The binder covers a mostly helical face of a RelE/ParE family toxin, part of a type II toxin-antitoxin system from the Telluria group. This surface runs from the target's short N-terminal strand along the two helices that follow, with hydrophobic side chains lying among charged and polar ones. The binder, a 94-residue minibinder, lays a four-stranded sheet across it.

The target sequence is MVRWSLAAAKLLAQTLEHIDTQDPGTALIIMQRVQSALDLIVLHPALGTPTTRPGIRWFAIPKTGHLIEYRAGKTGITVTRWARQARRRKG

The starting binder sequence is MSKVEIQVFAHVDGNKLLVLIIVNGEISLEKLEELLFKILDKVKEEFEEEMKELGISSGKVKVFVPTKVKNTDKIAKKIKEKFGFKARFFPSNQ

Here is the predicted structure of the unmutated complex.
């Protein structure tokens, strides 16, 4: 099961509305990619990269320009952050 | 037996009310419609005064709905007619 924190949900809703206003087809594609990533993370909670905060991992969602941070629990995961993926400055 | 779990997030963003509703679990189309109407009744009541004060007349609803639920377009049309909110449905795998 996947739950969302208030902070992550607000940012997701803002992102979706912005994209949906400009390109409704892209909003659907992005959410399909988000759902696919969440399915993988539910099955493999250690898939994301650890952060400095205990129990929090991050995962860049392919082809969306966004990442999530999440905490894995006994019955599923909680998405704690939704953010635009930072560009690499080195390399 | 699995239960339906719902998260509802609503806030004013600029000149719109944004509502995100996440539906997890199994639900029929008829029960989904009933649930969403109850949720949106409460959201509209809760935000009515703030929307009036800020001159906001539009709301946008995003609904994450289990992929087994089909034909949500009819619900979106009814939501627009009753609440004046534009609803989009996004399939969810759980």
């Amino acid at each position: 099961m996947v739950r969302w924190s208030l902070a992550a949900a607000k940012l997701l809703a803002q992102t979706l509305e912005h994209i949906d206003t400009q390109d409704p087809g892209t909003a659907l594609i992005i959410m399909q990619r988000v759902q696919s990533a969440l399915d993988l993370i539910v099955l493999h909670p250690a898939l994301g990269t650890p952060t400095t905060r205990p129990g929090i991992r991050w995962f860049a969602i392919p082809k969306t320009g966004h990442l999530i941070e999440y905490r894995a629990g006994k019955t599923g995961i909680t998405v704690t952050r939704w953010a635009r993926q930072a560009r690499r400055r080195k390399g | 037996m699995s239960k339906v779990e719902i998260q509802v997030f609503a806030h004013v963003d600029g000149n719109k009310l944004l509502v995100l509703i996440i539906v997890n679990g199994e639900i029929s189309l008829e029960k989904l419609e009933e649930l969403l109407f109850k949720i949106l009744d409460k959201v509209k009541e809760e935000f009515e005064e703030e929307m009036k004060e800020l001159g906001i007349s539009s709301g946008k609803v995003k609904v994450f709905v289990p992929t087994k639920v089909k034909n949500t377009d009819k619900i979106a049309k009814k939501i627009k007619e009753k609440f004046g909110f534009k609803a989009r449905f996004f399939p969810s795998n759980q």

All the structures and binding effects described here are computed, and none has been measured.

At the start, the binder's first two strands meet the target from M1 to E17, with binder Q7 hydrogen bonding to the backbone of target W4. The third and fourth strands bring binder F64 and F90 against a hydrophobic patch around target M31, while binder lysines and R88 pair with target E17 and D20. Every replacement is made in the binder, and each trial is compared with the incumbent, the best design so far.

The first trial, D13E, is predicted to diminish binding. On the first strand, binder D13 rests against target Q14. The longer glutamate keeps that contact and adds a hydrogen bond, but binder H11 loses its own bond to Q14. The new bond may simply displace an existing one, at the price of ordering a more flexible side chain.

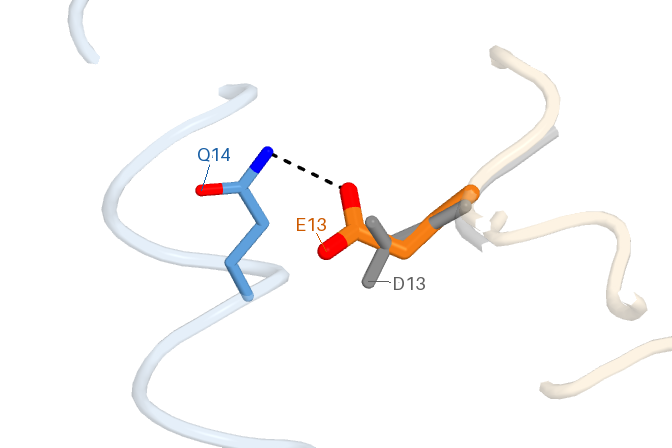
D13E beside target Q14, with the old side chain in gray, the new one in orange and the target in blue. The close-ups each come from a single predicted structure, whose polar contacts are dashed; the text counts only contacts that most of the models share.

Q7D, R88H and S92H together score far below the incumbent. The variant has no reliable docked arrangement, so its new contacts cannot be read. The original residues span the interface: Q7 bonds to the backbone of target W4, R88 forms a salt bridge with target D20, and S92 bonds to target Q35. Losing any of these could contribute.

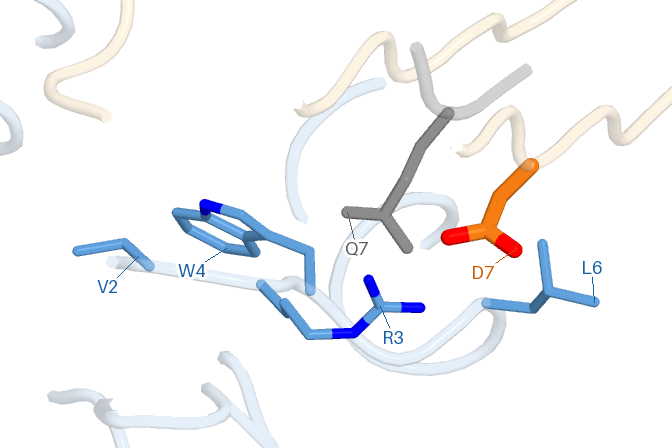
Q7D with target V2, R3, W4 and L6.

R88G on its own is predicted to diminish binding sharply. Arginine reaches from the fourth strand to lie against target D20 and pair with its charge, whereas glycine makes no lasting contact. The bond from binder H11 to target Q14 also disappears. The lost salt bridge is a likely cause, though glycine may also loosen the strand.

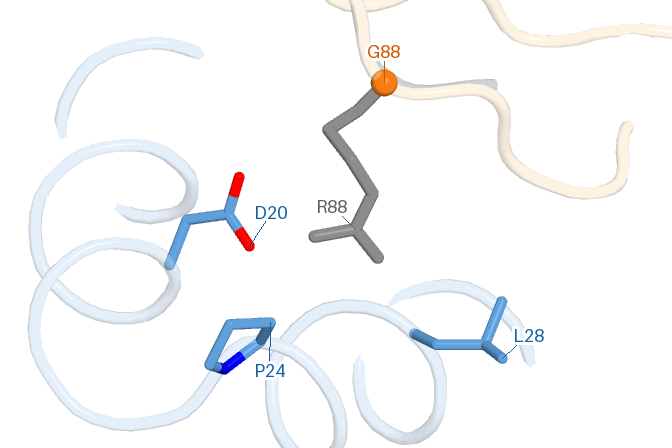
R88G with target D20, P24 and L28.

E26N scores above the starting design and becomes the incumbent. This loop position has no persistent contact with the target as either glutamate or asparagine, so the contacts do not explain the gain.

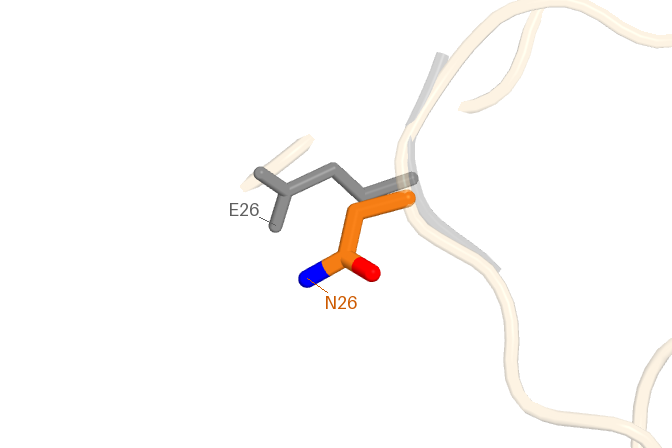
E26N, with no target residue near enough to be drawn.

Pairing F89Y with P91F gives a large predicted drop in binding. Both sit on the fourth strand, at the margin of the interface. Position 89 only grazes target L28 before and after, and position 91 goes from brushing target L28 and Q35 to brushing Q32. Elsewhere, despite some new packing, binder F64 loses target L12 and L16, and binder N93 loses its bond to target D39. The added bulk or the missing proline may shift how the sheet sits.

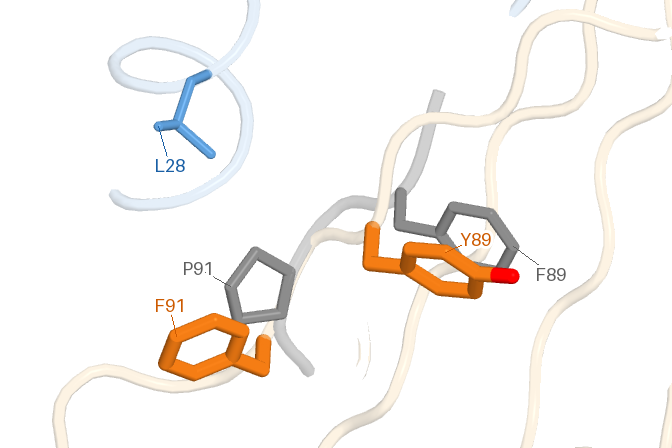
P91F and F89Y with target L28.

The next trial, F9V with H11T, scores well below the incumbent. The ring of binder F9 covers target W4, S5, L6 and A9; valine keeps L6 and A9 and picks up K10, but no longer reaches W4 or S5. Threonine at 11 still touches target K10 but loses the hydrogen bond to Q14. Binder Q94 also lets go of target V2 and D39. The smaller side chains probably leave this surface underfilled, although their separate effects are unknown.

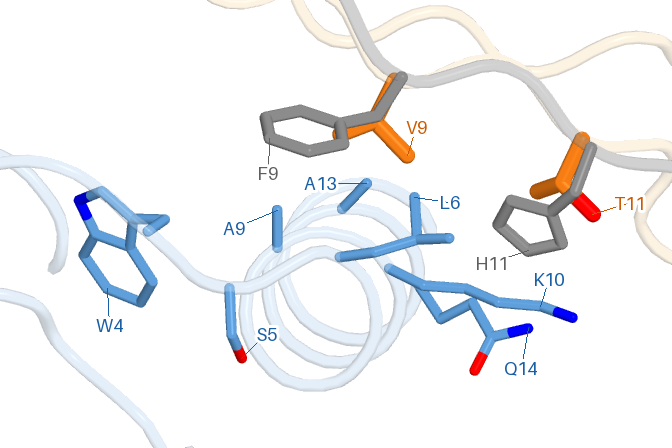
F9V and H11T against target W4, S5, L6, A9, K10, A13 and Q14.

With R88I, predicted binding falls steeply. In the incumbent, the arginine both pairs with target D20 and donates a hydrogen bond to the backbone of target P24. Isoleucine hardly reaches D20, and binder K62 loses its salt bridge to that residue too. Since isoleucine is comfortable in a strand, this result and the glycine one together suggest that arginine's reach and charge are what matter.

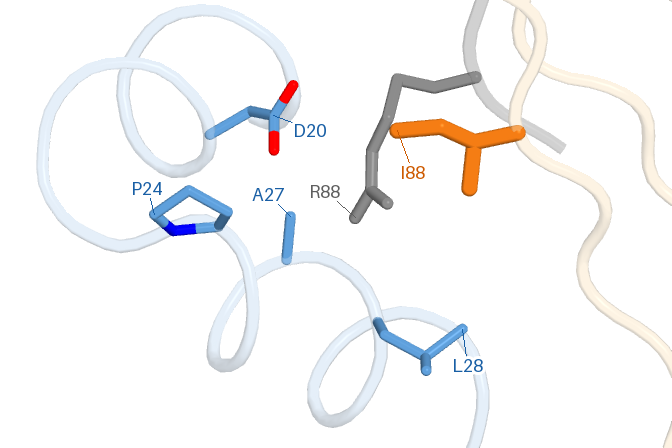
R88I with target D20, P24, A27 and L28.

L18K also lands far below the incumbent. The leucine, on the second strand, lies against target Q14 and E17, while the lysine variant cannot be placed on the target with confidence. A nearby glutamate might seem to invite a positive charge, but binder K16, K60 and K62 already pair with E17 in the starting design. Leucine may be more useful for covering the nonpolar stems of those target side chains.

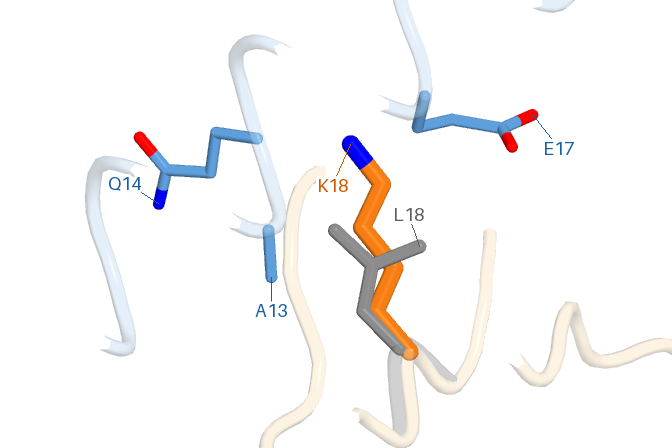
L18K laid onto the earlier design's pose, with target A13, Q14 and E17.

The combination of F9M, H11N and R88L is predicted to diminish binding greatly. No dependable complex emerges. The variant gives up the ring beside target W4, the histidine bonded to target Q14 and the arginine paired with target D20. Given the single replacements at 88, that change could be enough, so little can be concluded about the others.

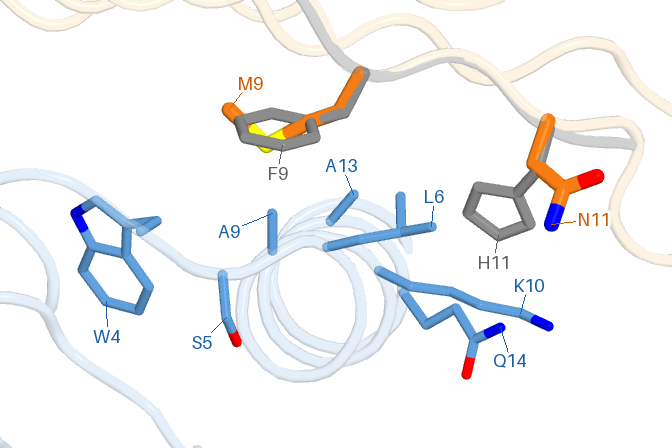
F9M and H11N laid onto the earlier design's pose, with target W4, S5, L6, A9, K10, A13 and Q14.

A variant carrying Q7K, K62R and N93F scores much lower than the incumbent. Its position on the target is again uncertain. Lysine at 7 would put a positive charge beside target R3, arginine at 62 would keep the charge facing target E17 and D20 but change its shape, and phenylalanine at 93 could not hydrogen bond to target D39 as asparagine does. The trial cannot separate these possibilities.

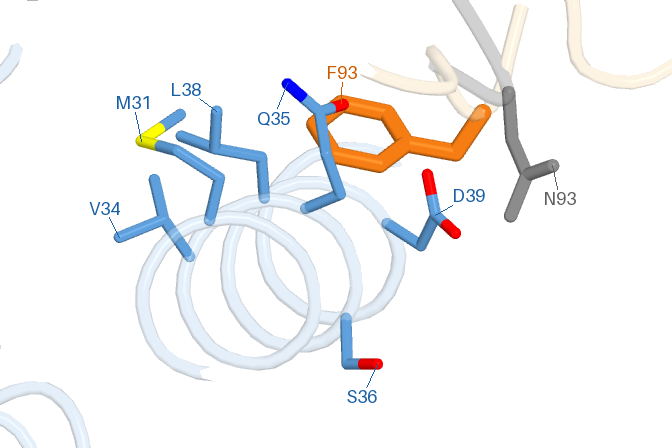
N93F laid onto the earlier design's pose, with target M31, V34, Q35, S36, L38 and D39.

F9I, F90H and N93T bring a heavy loss in predicted binding. This variant also lacks a trustworthy bound arrangement. Binder F9 had covered the region around target W4, F90 had rested on target A27, L28 and M31, and N93 had bonded to target D39. Removing hydrophobic rings from separate parts of the interface at once is a plausible cause, though no replacement is isolated.

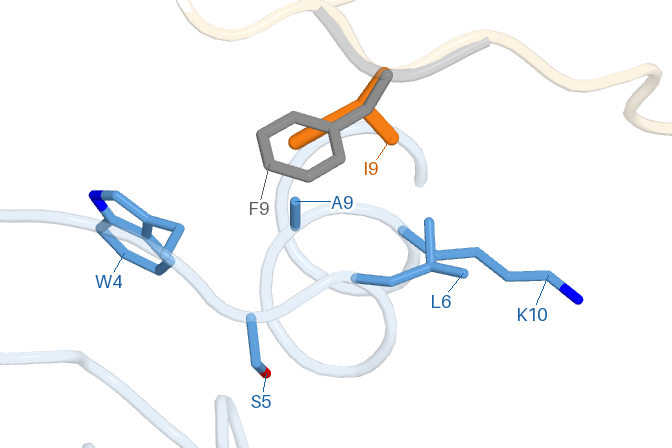
F9I laid onto the earlier design's pose, with target W4, S5, L6, A9 and K10.

E5D with K16A is predicted to boost binding, and both pass into the new incumbent. Aspartate at 5 keeps the glutamate's contact with target M1 and its salt bridge to R3. Alanine at 16 gives up a salt bridge to target E17, and binder K60 and K62 lose theirs to E17 and D20, respectively. Meanwhile binder Q7, L20 and N24 gain packing against target W4, L12 and M1, in that order. A closer fit may outweigh the lost charge pairs, but neither replacement can be credited alone.

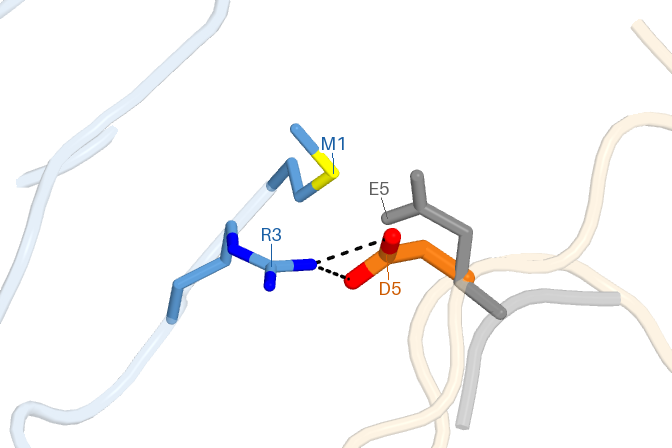
E5D with target M1 and R3.

I22T leaves predicted binding essentially unchanged, and the incumbent stays. Isoleucine on the second strand leans on target W4, which the smaller, more polar threonine only skims. That contact seems dispensable, perhaps because binder F9 and Q7 also lie against the tryptophan.

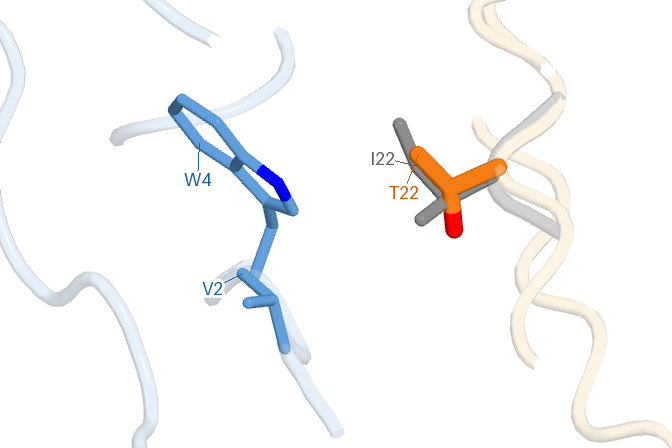
I22T with target V2 and W4.

K38E scores about level with the incumbent and is not kept. The position lies on the binder's first helix, where neither residue holds a contact with the target, consistent with a charge reversal making little difference.

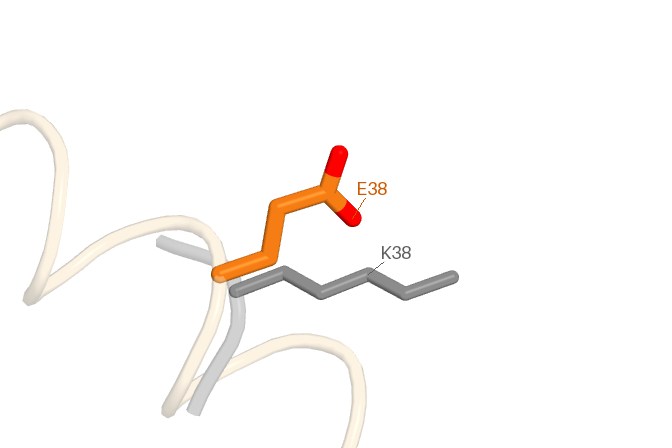
K38E, with no target residue within drawing distance.

Together, A16K, P66L and K74E score above the incumbent and are carried forward. Lysine returns to 16 and restores its salt bridge with target E17. On the third strand, leucine touches target M31 as proline did, and may suit it better as a larger hydrophobic side chain. Position 74, on the second helix, stays clear of the target. Binder N93 gains a hydrogen bond to target D39 and binder Q94 packs against target V2, while the losses include a salt bridge from binder K68 to D39. Which replacement supplies the gain is unresolved.

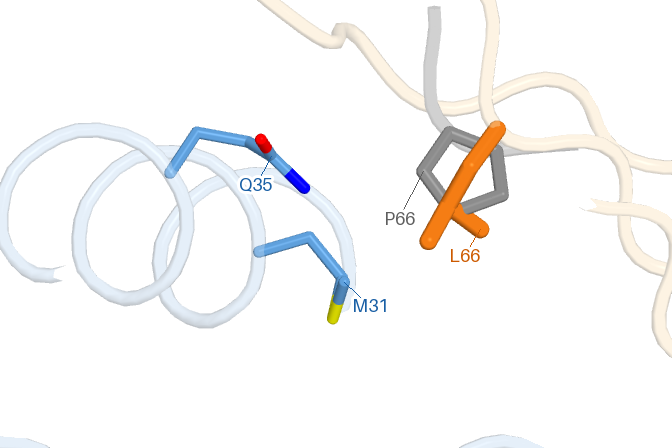
P66L with target M31 and Q35.

Q7G, L18K and F90Y are jointly predicted to diminish binding. Glycine loses the glutamine's packing on target R3 and W4 and its backbone hydrogen bond. Lysine at 18 does form a salt bridge with target E17, but abandons A13 and Q14, which fits the idea that leucine's coverage is worth more. Tyrosine keeps the ring contacts with target L16, A27, L28 and M31 and adds a bond to D20. New backbone bonds to target Q35 appear, while binder H11 and R88 lose their bonds to target Q14 and P24. The polar gains apparently fail to cover the losses, and tyrosine's own effect remains unknown.

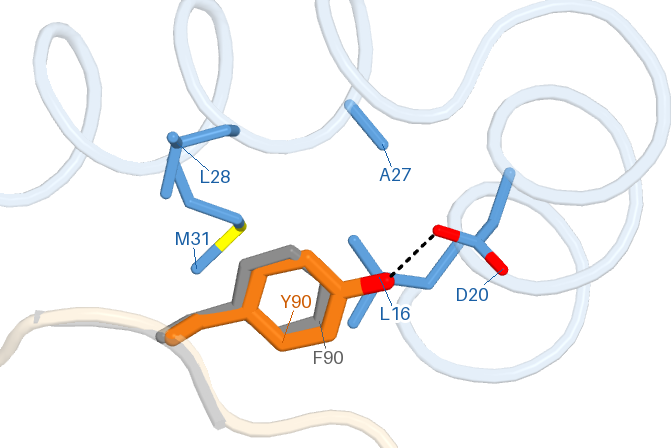
F90Y with target L16, D20, A27, L28 and M31.

H11F makes no appreciable difference to predicted binding and is not adopted. Histidine touches target K10 and bonds to Q14, whereas phenylalanine spreads over K10, A13 and Q14. Binder D13 takes up a hydrogen bond to Q14, and binder L20 loses target L12. Broader packing and the substitute bond may balance what is lost.

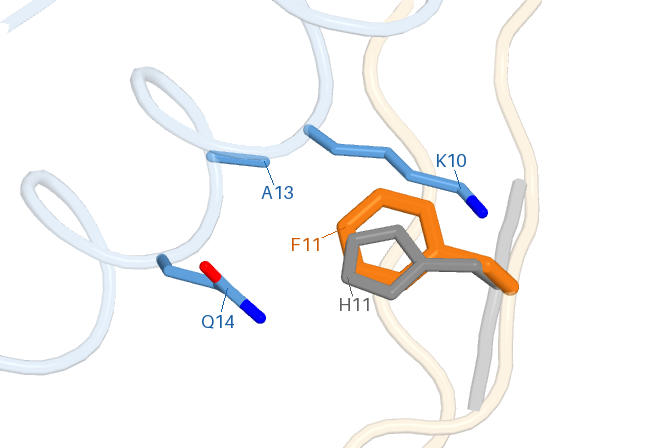
H11F with target K10, A13 and Q14.

D5L scores on a par with the incumbent, which remains in place. Leucine keeps the contact with target M1 and lies along R3 in place of the aspartate's salt bridge. At this end of the interface, nonpolar contact seems to serve about as well as charge pairing.

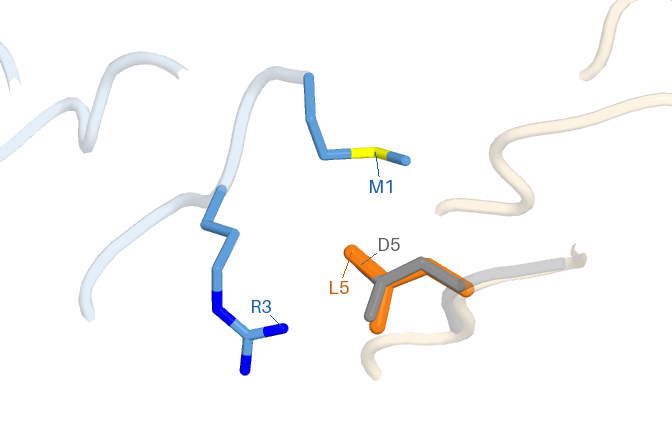
D5L with target M1 and R3.

The best design overall therefore carries E5D, E26N, P66L and K74E, with K16 back as it began. It scores far above the starting design, and its interface is predicted with confidence.

Its sequence is MSKVDIQVFAHVDGNKLLVLIIVNGNISLEKLEELLFKILDKVKEEFEEEMKELGISSGKVKVFVLTKVKNTDEIAKKIKEKFGFKARFFPSNQ

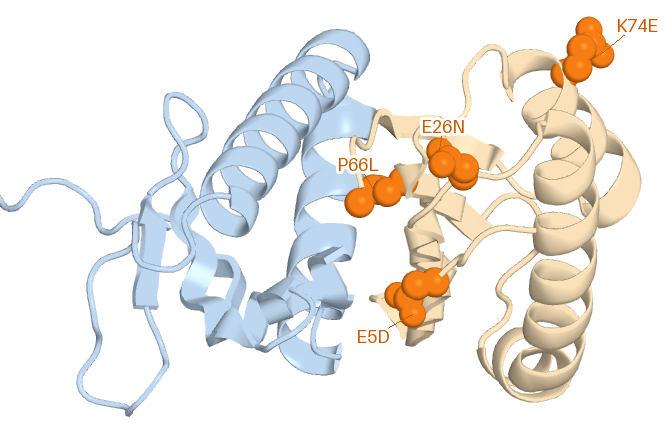
The whole final complex, with the target in pale blue, the binder in pale orange and the side chains that differ from the start as orange spheres.

For this target, the predictions favor a sheet that combines hydrophobic coverage with well-placed polar groups. The clearest preferences, each tested by single replacements, are for arginine at binder position 88, reaching target D20 and the P24 backbone, and leucine at 18, over target A13, Q14 and E17. Evidence from combined replacements supports keeping phenylalanine at 9 beside target W4, a hydrophobic ring at 90 on the patch around target L28 and M31, and glutamine at 7 for the W4 backbone. The best design also sets binder F64 and L66 on that patch, K16 and K62 against target E17, and N93 and Q94 against target D39, though their individual worth is untested.

The predictions leave room for an acid or leucine at binder position 5, histidine or phenylalanine at 11, and isoleucine or threonine at 22. They disfavor shortening and neutralizing 88, putting lysine at 18, lengthening the aspartate at 13, shrinking 9 and 11 together, and enlarging 89 and 91 together. They also caution against accepting a new hydrogen bond or salt bridge that costs existing packing or displaces a bond already in place.